Biochemist: The target is a Chitinophaga nuclease: MQNHSLLEQLNNQIAGILFYSESEYPLTILEWGVLPAAGVQQKIAALHDVESQVVRSVDAVTFFDQICNPADPNDMPMVANAQRFHELYLFLKENLSDIQVSRVETGTSIPVYITGHQPDGTCIALATTSIES

The starting binder is a nanobody: EVQLVESGGGLVQAGGSLRLSCAASGRTSRIIGTGWFRQAPGKERTFVARIFRRRGSTYYADSVKGRFTISRDNAKNTVYLQMNSLKPEDTAIYYCAAMTFRGLFYPEKYWGQGTQVTVSS

Co-folded model of the target and the binder:
């Protein structure tokens, strides 16, 4: 019997899926150590050297609903990718608390973070990029 | 706001080759990817291949992988589908589709008129 860490399982969940915008970016995992949920936006602002109001919260349910509902059922790669995001969201909700989605509103290239907390208070982030011109 | 003009379809024998072209006009700067779908008689339209504009990433249906190659000429706003080792099963109307993205919502698709590809045994 093989024991898998949360991070190994999360790597499996995100492998090969793409976040679509005006481009297509993978997701990457970041470990931010112990960090209160209320401090996530400040952490992100510091990482990007921006004022905290540039980091905008997005409703996580709405964010995932939009990604998980492709318009064309005959576009199999998009449907498959959407199903992978649905599975990811379920995994995040089952294993992490305080799921937050944040956007760094600095222009055309917008960093996007999906964050959650393990029971010990450590913050896990999934990072990607939205291109919006 | 995007118009697509397809060309290159026709009749070929099994084992032969064809090259399809899809020329885009209009608001082409908003196109994030352009691809091909096909519809055989009495069947649903299915994905064939796609190329993304910015990064050039390509994706293929399993049934065509290794035989079909999608490429682009961004200066001409044109996407090509090189179809080699054609089989009777490849017979279909081939549609070009351009995806445009507006924020966090689903990409809109614009479709060409379709071009017939017929592969005889």
């Amino acid at each position: 019997m093989q024991n898998h860490s949360l991070l190994e399982q999360l790597n499996n969940q995100i492998a090969g899926i793409l976040f679509y915008s005006e481009s297509e970016y993978p997701l990457t995992i970041l470990e931010w150590g112990v960090l209160p949920a209320a401090g996530v936006q400040q952490k992100i602002a510091a990482l990007h050297d921006v004022e905290s109001q540039v980091v905008r919260s997005v409703d996580a349910v709405t964010f995932f609903d939009q990604i998980c509902n492709p318009a064309d059922p005959n576009d199999m790669p998009m449907v498959a990718n959407a199903q992978r995001f649905h599975e990811l969201y379920l995994f995040l909700k089952e294993n992490l608390s305080d799921i937050q989605v944040s956007r760094v509103e600095t222009g055309t290239s917008i960093p996007v973070y999906i964050t959650g907390h393990q029971p010990d208070g450590t913050c896990i982030a999934l990072a990607t990029t939205s291109i919006e011109s | 706001e995007v118009q697509l003009v397809e060309s290159g379809g026709g009749l070929v024998q099994a084992g032969g080759s064809l090259r399809l072209s899809c020329a885009a006009s209009g608001r082409t700067s908003r196109i994030i990817g352009t691809g091909w779908f096909r519809q055989a008689p009495g069947k649903e339209r299915t994905f064939v291949a796609r190329i993304f504009r910015r990064r050039g990433s390509t994706y293929y249906a399993d049934s065509v992988k290794g035989r079909f190659t999608i490429s682009r000429d961004n200066a001409k706003n044109t996407v090509y589908l090189q179809m080699n080792s054609l089989k009777p099963e490849d017979t279909a109307i081939y549609y070009c589709a351009a995806m445009t993205f507006r924020g966090l919502f689903y990409p809109e698709k614009y479709w060409g008129q379709g071009t017939q590809v017929t592969v005889s045994s």

Where do they meet?

Structural biologist: Mainly at the target's acidic loops around Glu22 and Asp75, and a helix bearing Gln66. Numbering is sequential along each chain, not by antibody convention. Swapped residues are the binder's, their contact partners the target's. Structures and binding changes alike come from a model's assessment of each variant, not from measurement.

Biochemist: Ile32 in CDR1 touches Ser21 and Glu22; Phe52 in CDR2 touches Tyr20 and Glu24. Which way does binding move with Ile32Leu and Phe52Trp?

Structural biologist: Downward, in the prediction. Leu32 shifts to Ser23 and Trp52 adds Met78, but binder Tyr106 loses hydrogen bonds to the Gln66 and Asn69 backbone. The larger ring may unsettle the fit.

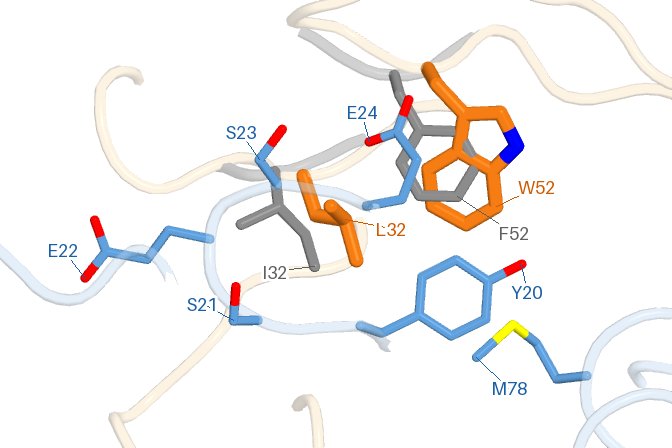
Ile32Leu and Phe52Trp near target Tyr20, Ser23 and Met78, with old side chains gray, new ones orange and target residues blue. Here and below, any dashes link polar atoms that lie close in one sampled model; some don't hold up in repeat predictions, and the text doesn't count them.

Biochemist: Arg55 and Ser57 in CDR2 hydrogen-bond to Glu24; Phe101 in CDR3, like Ile32, touches Ser21 and Glu22. How would Ile32Val, Arg55Asn, Ser57Leu and Phe101Tyr change engagement?

Structural biologist: They greatly weaken predicted engagement. Tyr101 adds Tyr20, but Val32 loses Ser21 and both hydrogen bonds disappear. Acidic Glu24 probably suits the original polar partners better.

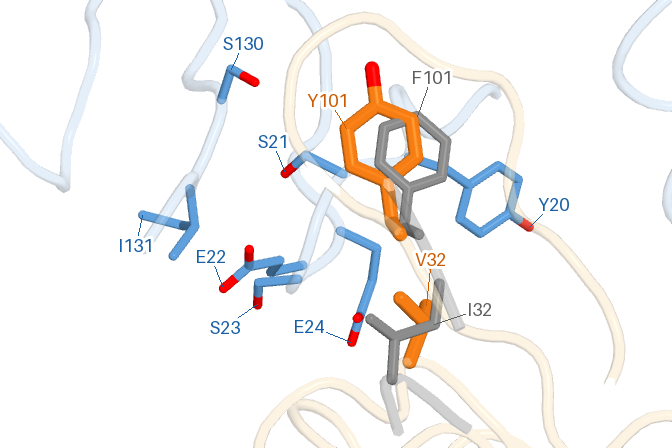
Phe101Tyr and Ile32Val beside target Tyr20, Ser21 and Glu22.

Biochemist: In CDR3, Arg102 has no stable partner, Phe105 rests on Gln66, and Lys109 forms salt bridges with Asp72 and Asp75. Do Arg102Lys, Phe105Gly and Lys109Tyr, plus Ile32Leu, make a better binder?

Structural biologist: Yes, it's predicted to be better and becomes the current lead. Tyr109 lies against Ala71, Asp72 and Asp75, hydrogen-bonding to the last, while binder Arg45 takes over the Asp72 salt bridge. Leu32 meets Tyr20 and Ser23; Lys102 and Gly105 make little contact. Covering the acidic loop while keeping polar partners may explain the gain, though no swap is isolated.

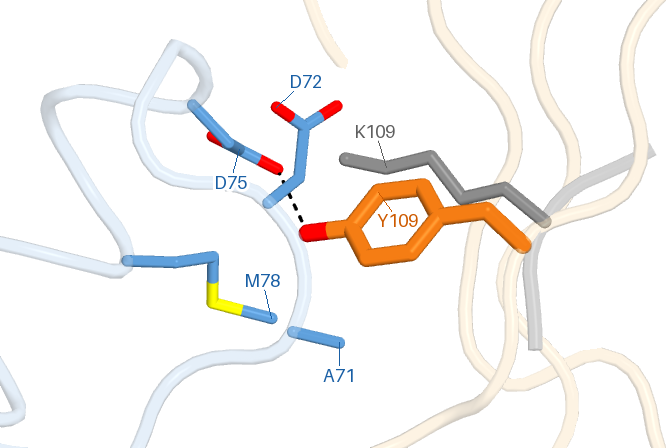
Lys109Tyr beside target Ala71, Asp72 and Asp75.

Biochemist: Leu32 now touches Tyr20 and Ser23, and Pro107 in CDR3 touches Met78. How does Leu32Ala with Pro107Leu fare?

Structural biologist: Better in the model, so both carry forward. Ala32 touches Glu22, Leu107 reaches Tyr20, and binder Arg50 and Leu104 gain Met78 and Val58, respectively. Replacing rigid proline may let CDR3 settle onto hydrophobic surface.

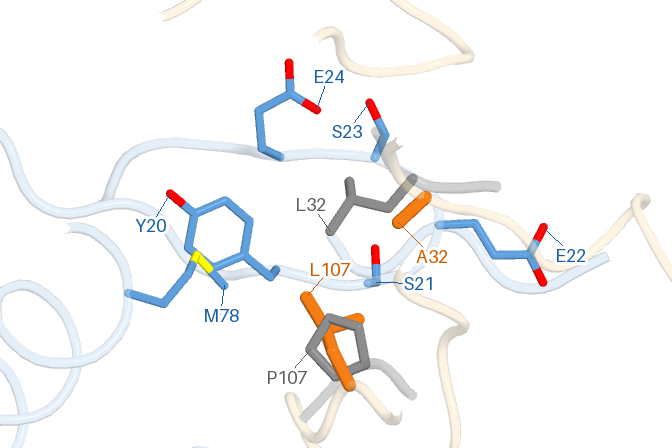
Leu32Ala and Pro107Leu near target Tyr20, Glu22 and Met78.

Biochemist: Phe52 sits against Tyr20 and Glu24, and Arg55 bonds to Glu24's backbone. Are Phe52Tyr and Arg55Tyr tolerated?

Structural biologist: No, predicted affinity drops sharply. Both tyrosines keep touching the loop, but the backbone bond goes, as does binder Arg54's salt bridge to Glu22. Removing positive charge beside these glutamates is a plausible cause.

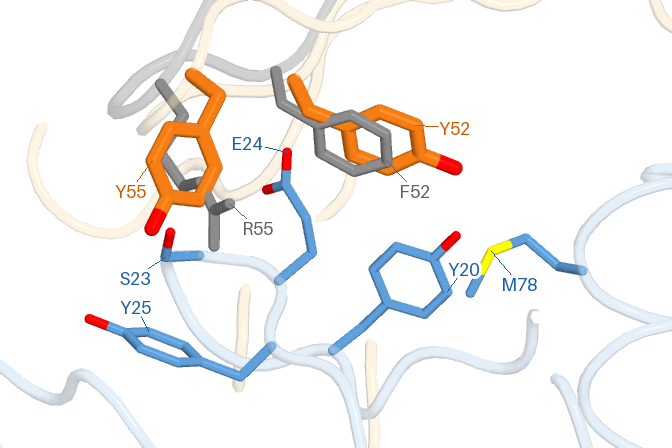
Phe52Tyr and Arg55Tyr near target Tyr20, Glu24 and Tyr25.

Biochemist: Ala32 touches Glu22, while Phe101 spans Tyr20, Ser21, Glu22 and Glu132. How does the variant with Ala32Ile and Phe101Gly bind?

Structural biologist: Far more weakly than the current lead, as modelled. Ile32 keeps Glu22, but Gly101 has no lasting contact, and binder Leu104 slips off Val58 and Gln66. Glycine probably leaves a gap and loosens CDR3.

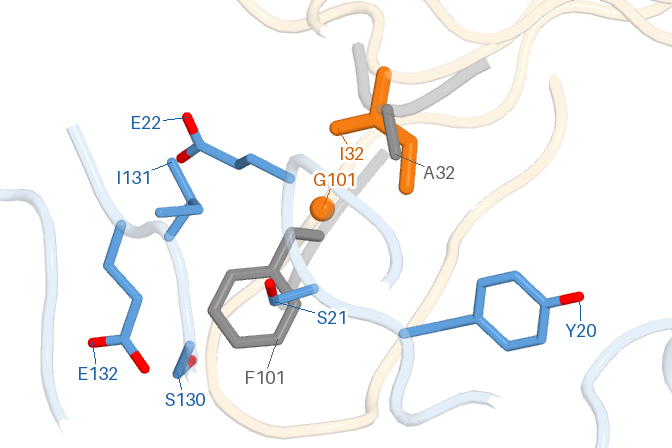
Phe101Gly and Ala32Ile near target Tyr20, Glu22 and Glu132.

Biochemist: In CDR2, Arg50 pairs with Asp75 and Arg54 with Glu22; Tyr109 and Phe101 touch those same loops. Where do Arg50Leu, Arg54Gln, Phe101Tyr and Tyr109Trp send binding?

Structural biologist: Steeply downward, by prediction. The model cannot place this binder reliably, so its contacts are unknown. Neutralizing arginines that face both acidic loops is a likely contributor.

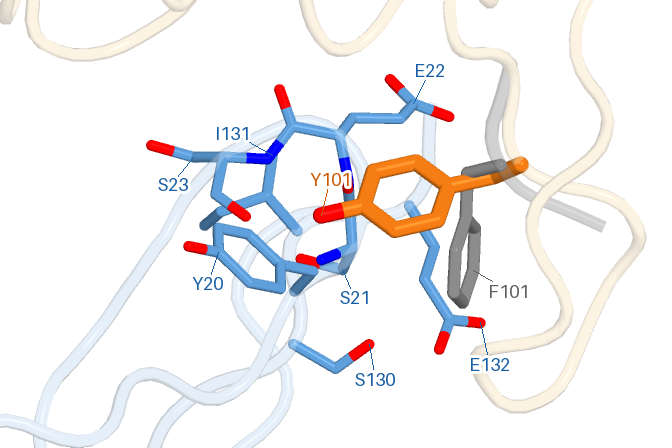
Phe101Tyr, overlaid on the earlier design's pose, near target Tyr20, Glu22 and Glu132.

Biochemist: With Ala32 on Glu22 and Phe101 between that loop and Glu132, what would Ala32Leu and Phe101Leu do to engagement?

Structural biologist: They strengthen computed engagement, and this becomes the current lead. Leu32 runs along Tyr20 through Ser23, while Leu101 keeps Ser21 and Glu132. Binder Arg30 gains a hydrogen bond to Ser133's backbone, and Leu104 reaches Phe63. The swaps may be complementary, with one side chain growing as its neighbor shrinks.

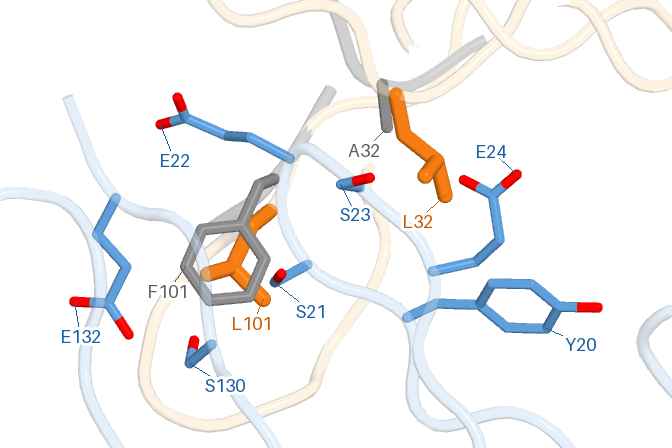
Phe101Leu and Ala32Leu beside target Tyr20 through Glu24 and Glu132.

Biochemist: Arg50 holds Asp75 and Met78. Leu104 in CDR3 nestles against Val58, Phe63 and Arg103, its backbone bonding to Gln66. Is the version with Arg50Tyr and Leu104Gln a better binder?

Structural biologist: No, it's predicted to be far poorer, with no dependable binding arrangement. Tyrosine cannot form the salt bridge, and polar glutamine would suit a largely hydrophobic patch less well; either could be responsible.

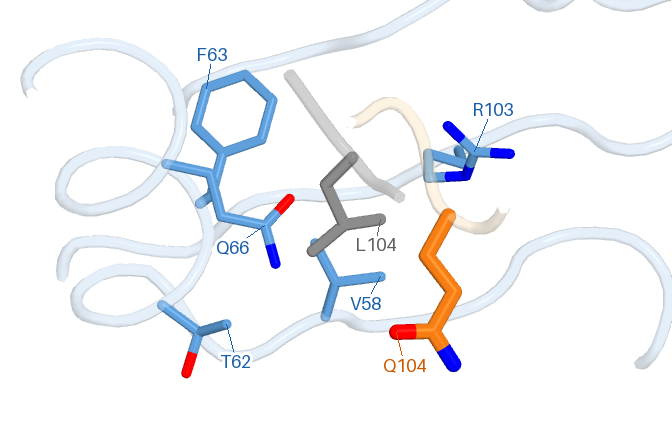
Leu104Gln, overlaid on the earlier design's pose, near target Val58, Phe63 and Gln66.

Biochemist: Phe52 touches Tyr20, Glu24 and Met78; Tyr106 in CDR3 touches Gln66, Asn69 and Ala71. How do Phe52Val and Tyr106Phe fare?

Structural biologist: About equally in the prediction, so the current lead stays. Val52 keeps only Glu24, and Phe106 loses Asn69. Binder Arg30 trades its Ser133 bond for a Glu22 salt bridge and Ser57 bonds to Glu24, which may compensate.

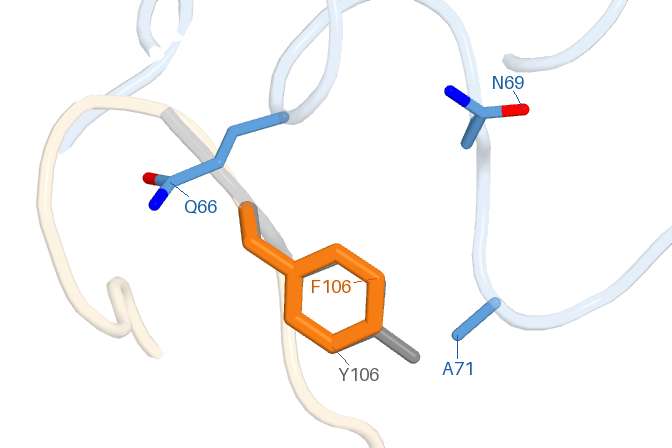
Tyr106Phe beside target Gln66, Asn69 and Ala71.

Biochemist: Arg30 in CDR1 contacts Glu22 and Ser133, Arg50 holds Asp75, Arg55 holds Glu24, and Met99 in CDR3 touches Met78. Can the binder tolerate Arg30Lys, Arg50Ile, Arg55Asn and Met99Ala?

Structural biologist: No, much of the expected affinity is lost. No trustworthy placement emerges, so I can only infer that less positive charge and less cover for Met78 hurt.

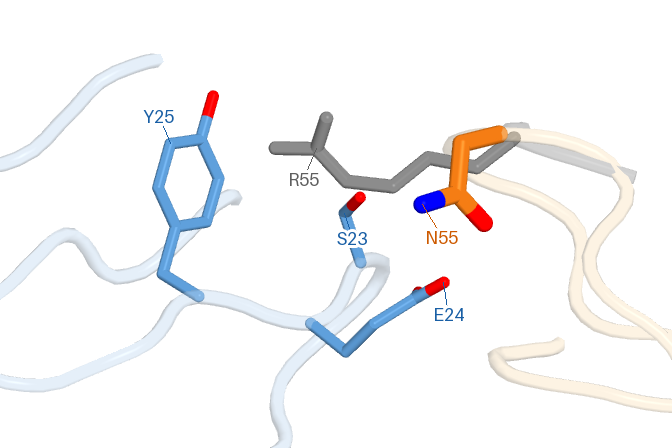
Arg55Asn, overlaid on the earlier design's pose, near target Ser23, Glu24 and Tyr25.

Biochemist: Arg30 and Phe52 touch the Glu22 loop, Tyr106 touches Gln66, and Tyr109 covers Asp72 and Asp75. How does it bind with Arg30Leu, Phe52Ile, Tyr106Glu and Tyr109Trp?

Structural biologist: Much more weakly, the model predicts, and its position is uncertain. Losing an arginine while adding a glutamate probably works against this acidic surface, although no individual swap can be blamed.

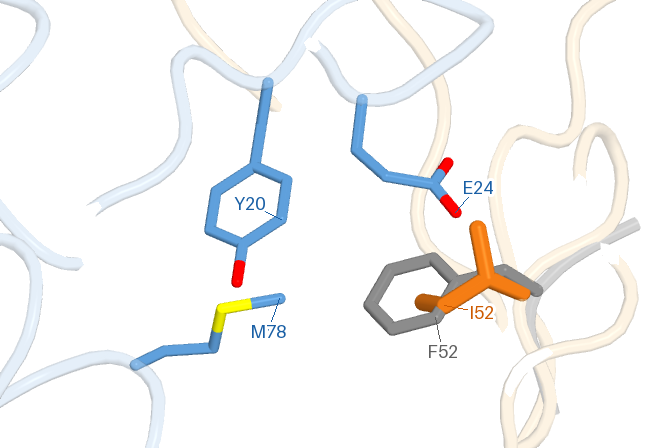
Phe52Ile, overlaid on the earlier design's pose, near target Tyr20, Glu24 and Met78.

Biochemist: Lys102 only grazes Gln66, whereas Tyr109 lies along Ala71, Asp72 and Asp75. Which direction does binding take with Lys102Asn and Tyr109Glu?

Structural biologist: Predicted binding deteriorates. Asn102 finds no regular partner. Glu109 keeps Ala71 but loses the hydrogen bond and puts negative charge beside both aspartates, so repulsion is the likely explanation.

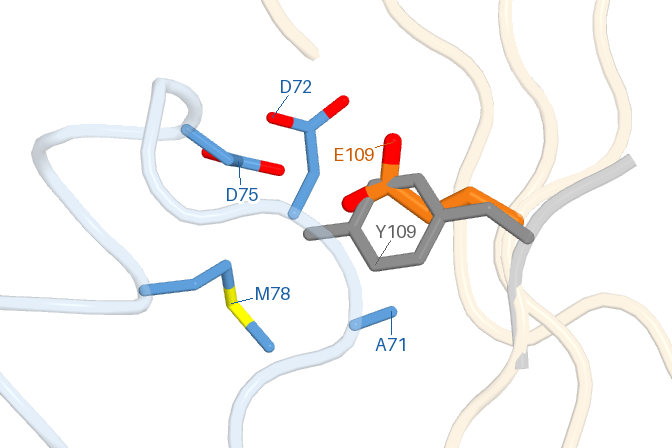
Tyr109Glu beside target Ala71, Asp72 and Asp75.

Biochemist: Arg30 reaches Glu22 and Ser133, and Arg50 reaches Asp75 and Met78. How would Arg30Pro with Arg50Gly affect engagement?

Structural biologist: Modelled engagement weakens severely, leaving no convincing bound position. Neither replacement can supply arginine's polar contacts, and both might alter the binder's backbone shape.

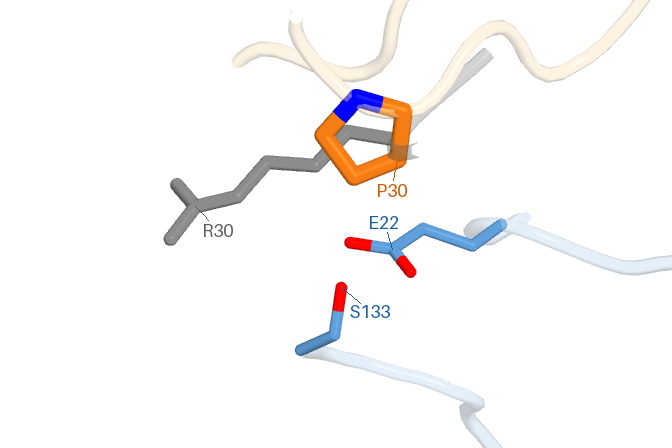
Arg30Pro near target Glu22 and Ser133.

Biochemist: Ile31 in CDR1 brushes Glu22, Arg50 pairs with Asp75, and Leu104 and Tyr106 both contact Gln66. Do Ile31Arg, Arg50Leu, Leu104Trp and Tyr106Ala give a better binder?

Structural biologist: No, a much poorer one by prediction. Arg31 remains peripheral, Leu50 touches Pro77 without a salt bridge, and Ala106 keeps only Gln66. Trp104 extends to Thr62, but the extra packing apparently cannot offset the losses, which include binder Leu32's contacts with Glu22 and Ser23.

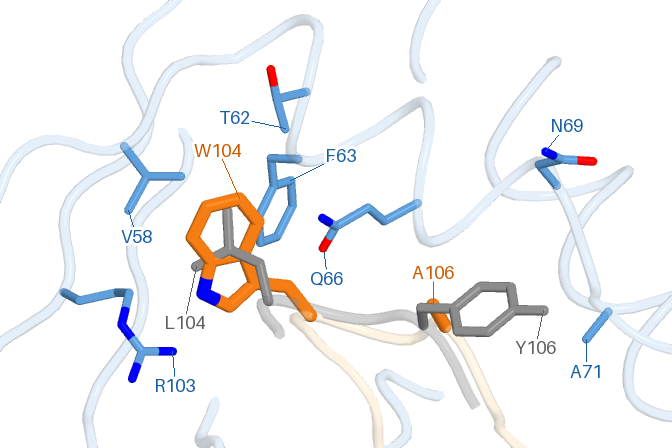
Leu104Trp and Tyr106Ala near target Val58, Thr62, Phe63 and Gln66.

Biochemist: Leu32 lines Tyr20 through Ser23, and Leu104 sits on Val58, Phe63 and Arg103. How does the variant with Leu32Ile and Leu104Gly bind?

Structural biologist: It is expected to bind far more weakly. Ile32 keeps only Ser21 and Glu22, Gly104 scarcely reaches Gln66, and binder Arg30 loses its contacts. Uncovering the hydrophobic patch probably hurts, and isoleucine's branching near the backbone may fit the loop less well.

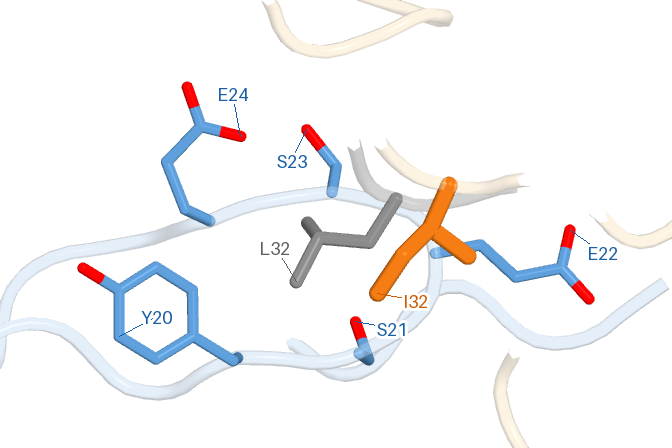
Leu32Ile beside target Tyr20 through Glu24.

Biochemist: Which design comes out best overall?

Structural biologist: The one carrying Ile32Leu, Phe101Leu, Arg102Lys, Phe105Gly, Pro107Leu and Lys109Tyr. It is predicted to bind far better than the start, with a confidently modelled interface.

Its sequence is: EVQLVESGGGLVQAGGSLRLSCAASGRTSRILGTGWFRQAPGKERTFVARIFRRRGSTYYADSVKGRFTISRDNAKNTVYLQMNSLKPEDTAIYYCAAMTLKGLGYLEYYWGQGTQVTVSS

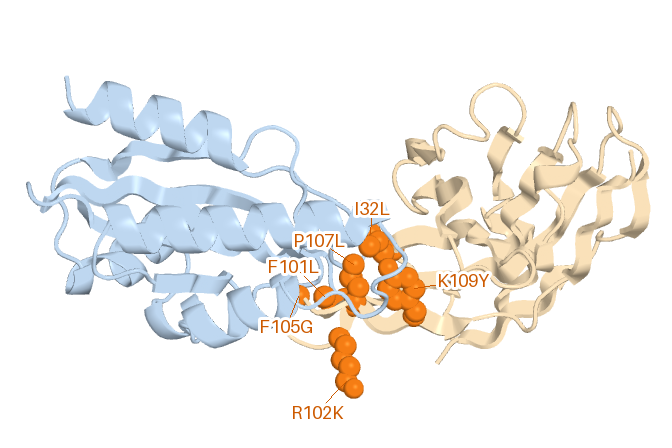
The whole final complex, with the target pale blue, the binder pale orange and side chains that differ from the start as orange spheres.

Biochemist: So what does this target want from a binder?

Structural biologist: The predictions favor positive or hydrogen-bonding partners for its acidic loops: binder Arg50 and Tyr109 at Asp75, Arg45 at Asp72, and Arg30, Arg54 and Arg55 along Glu22 through Glu24. They also favor medium-sized hydrophobic side chains: leucines at binder positions 32, 101 and 107 around target Tyr20 and Ser21, and at 104 against Val58 and Phe63. Binder positions 52 and 106 seem more forgiving, accepting valine and phenylalanine together.

They disfavor acidic residues near the target's aspartates, glycine at binder position 101 or 104, and replacing Arg50 or Arg55, since every variant lacking either arginine is predicted to be far worse. Because the swaps always come in groups, these preferences are inferences from combinations.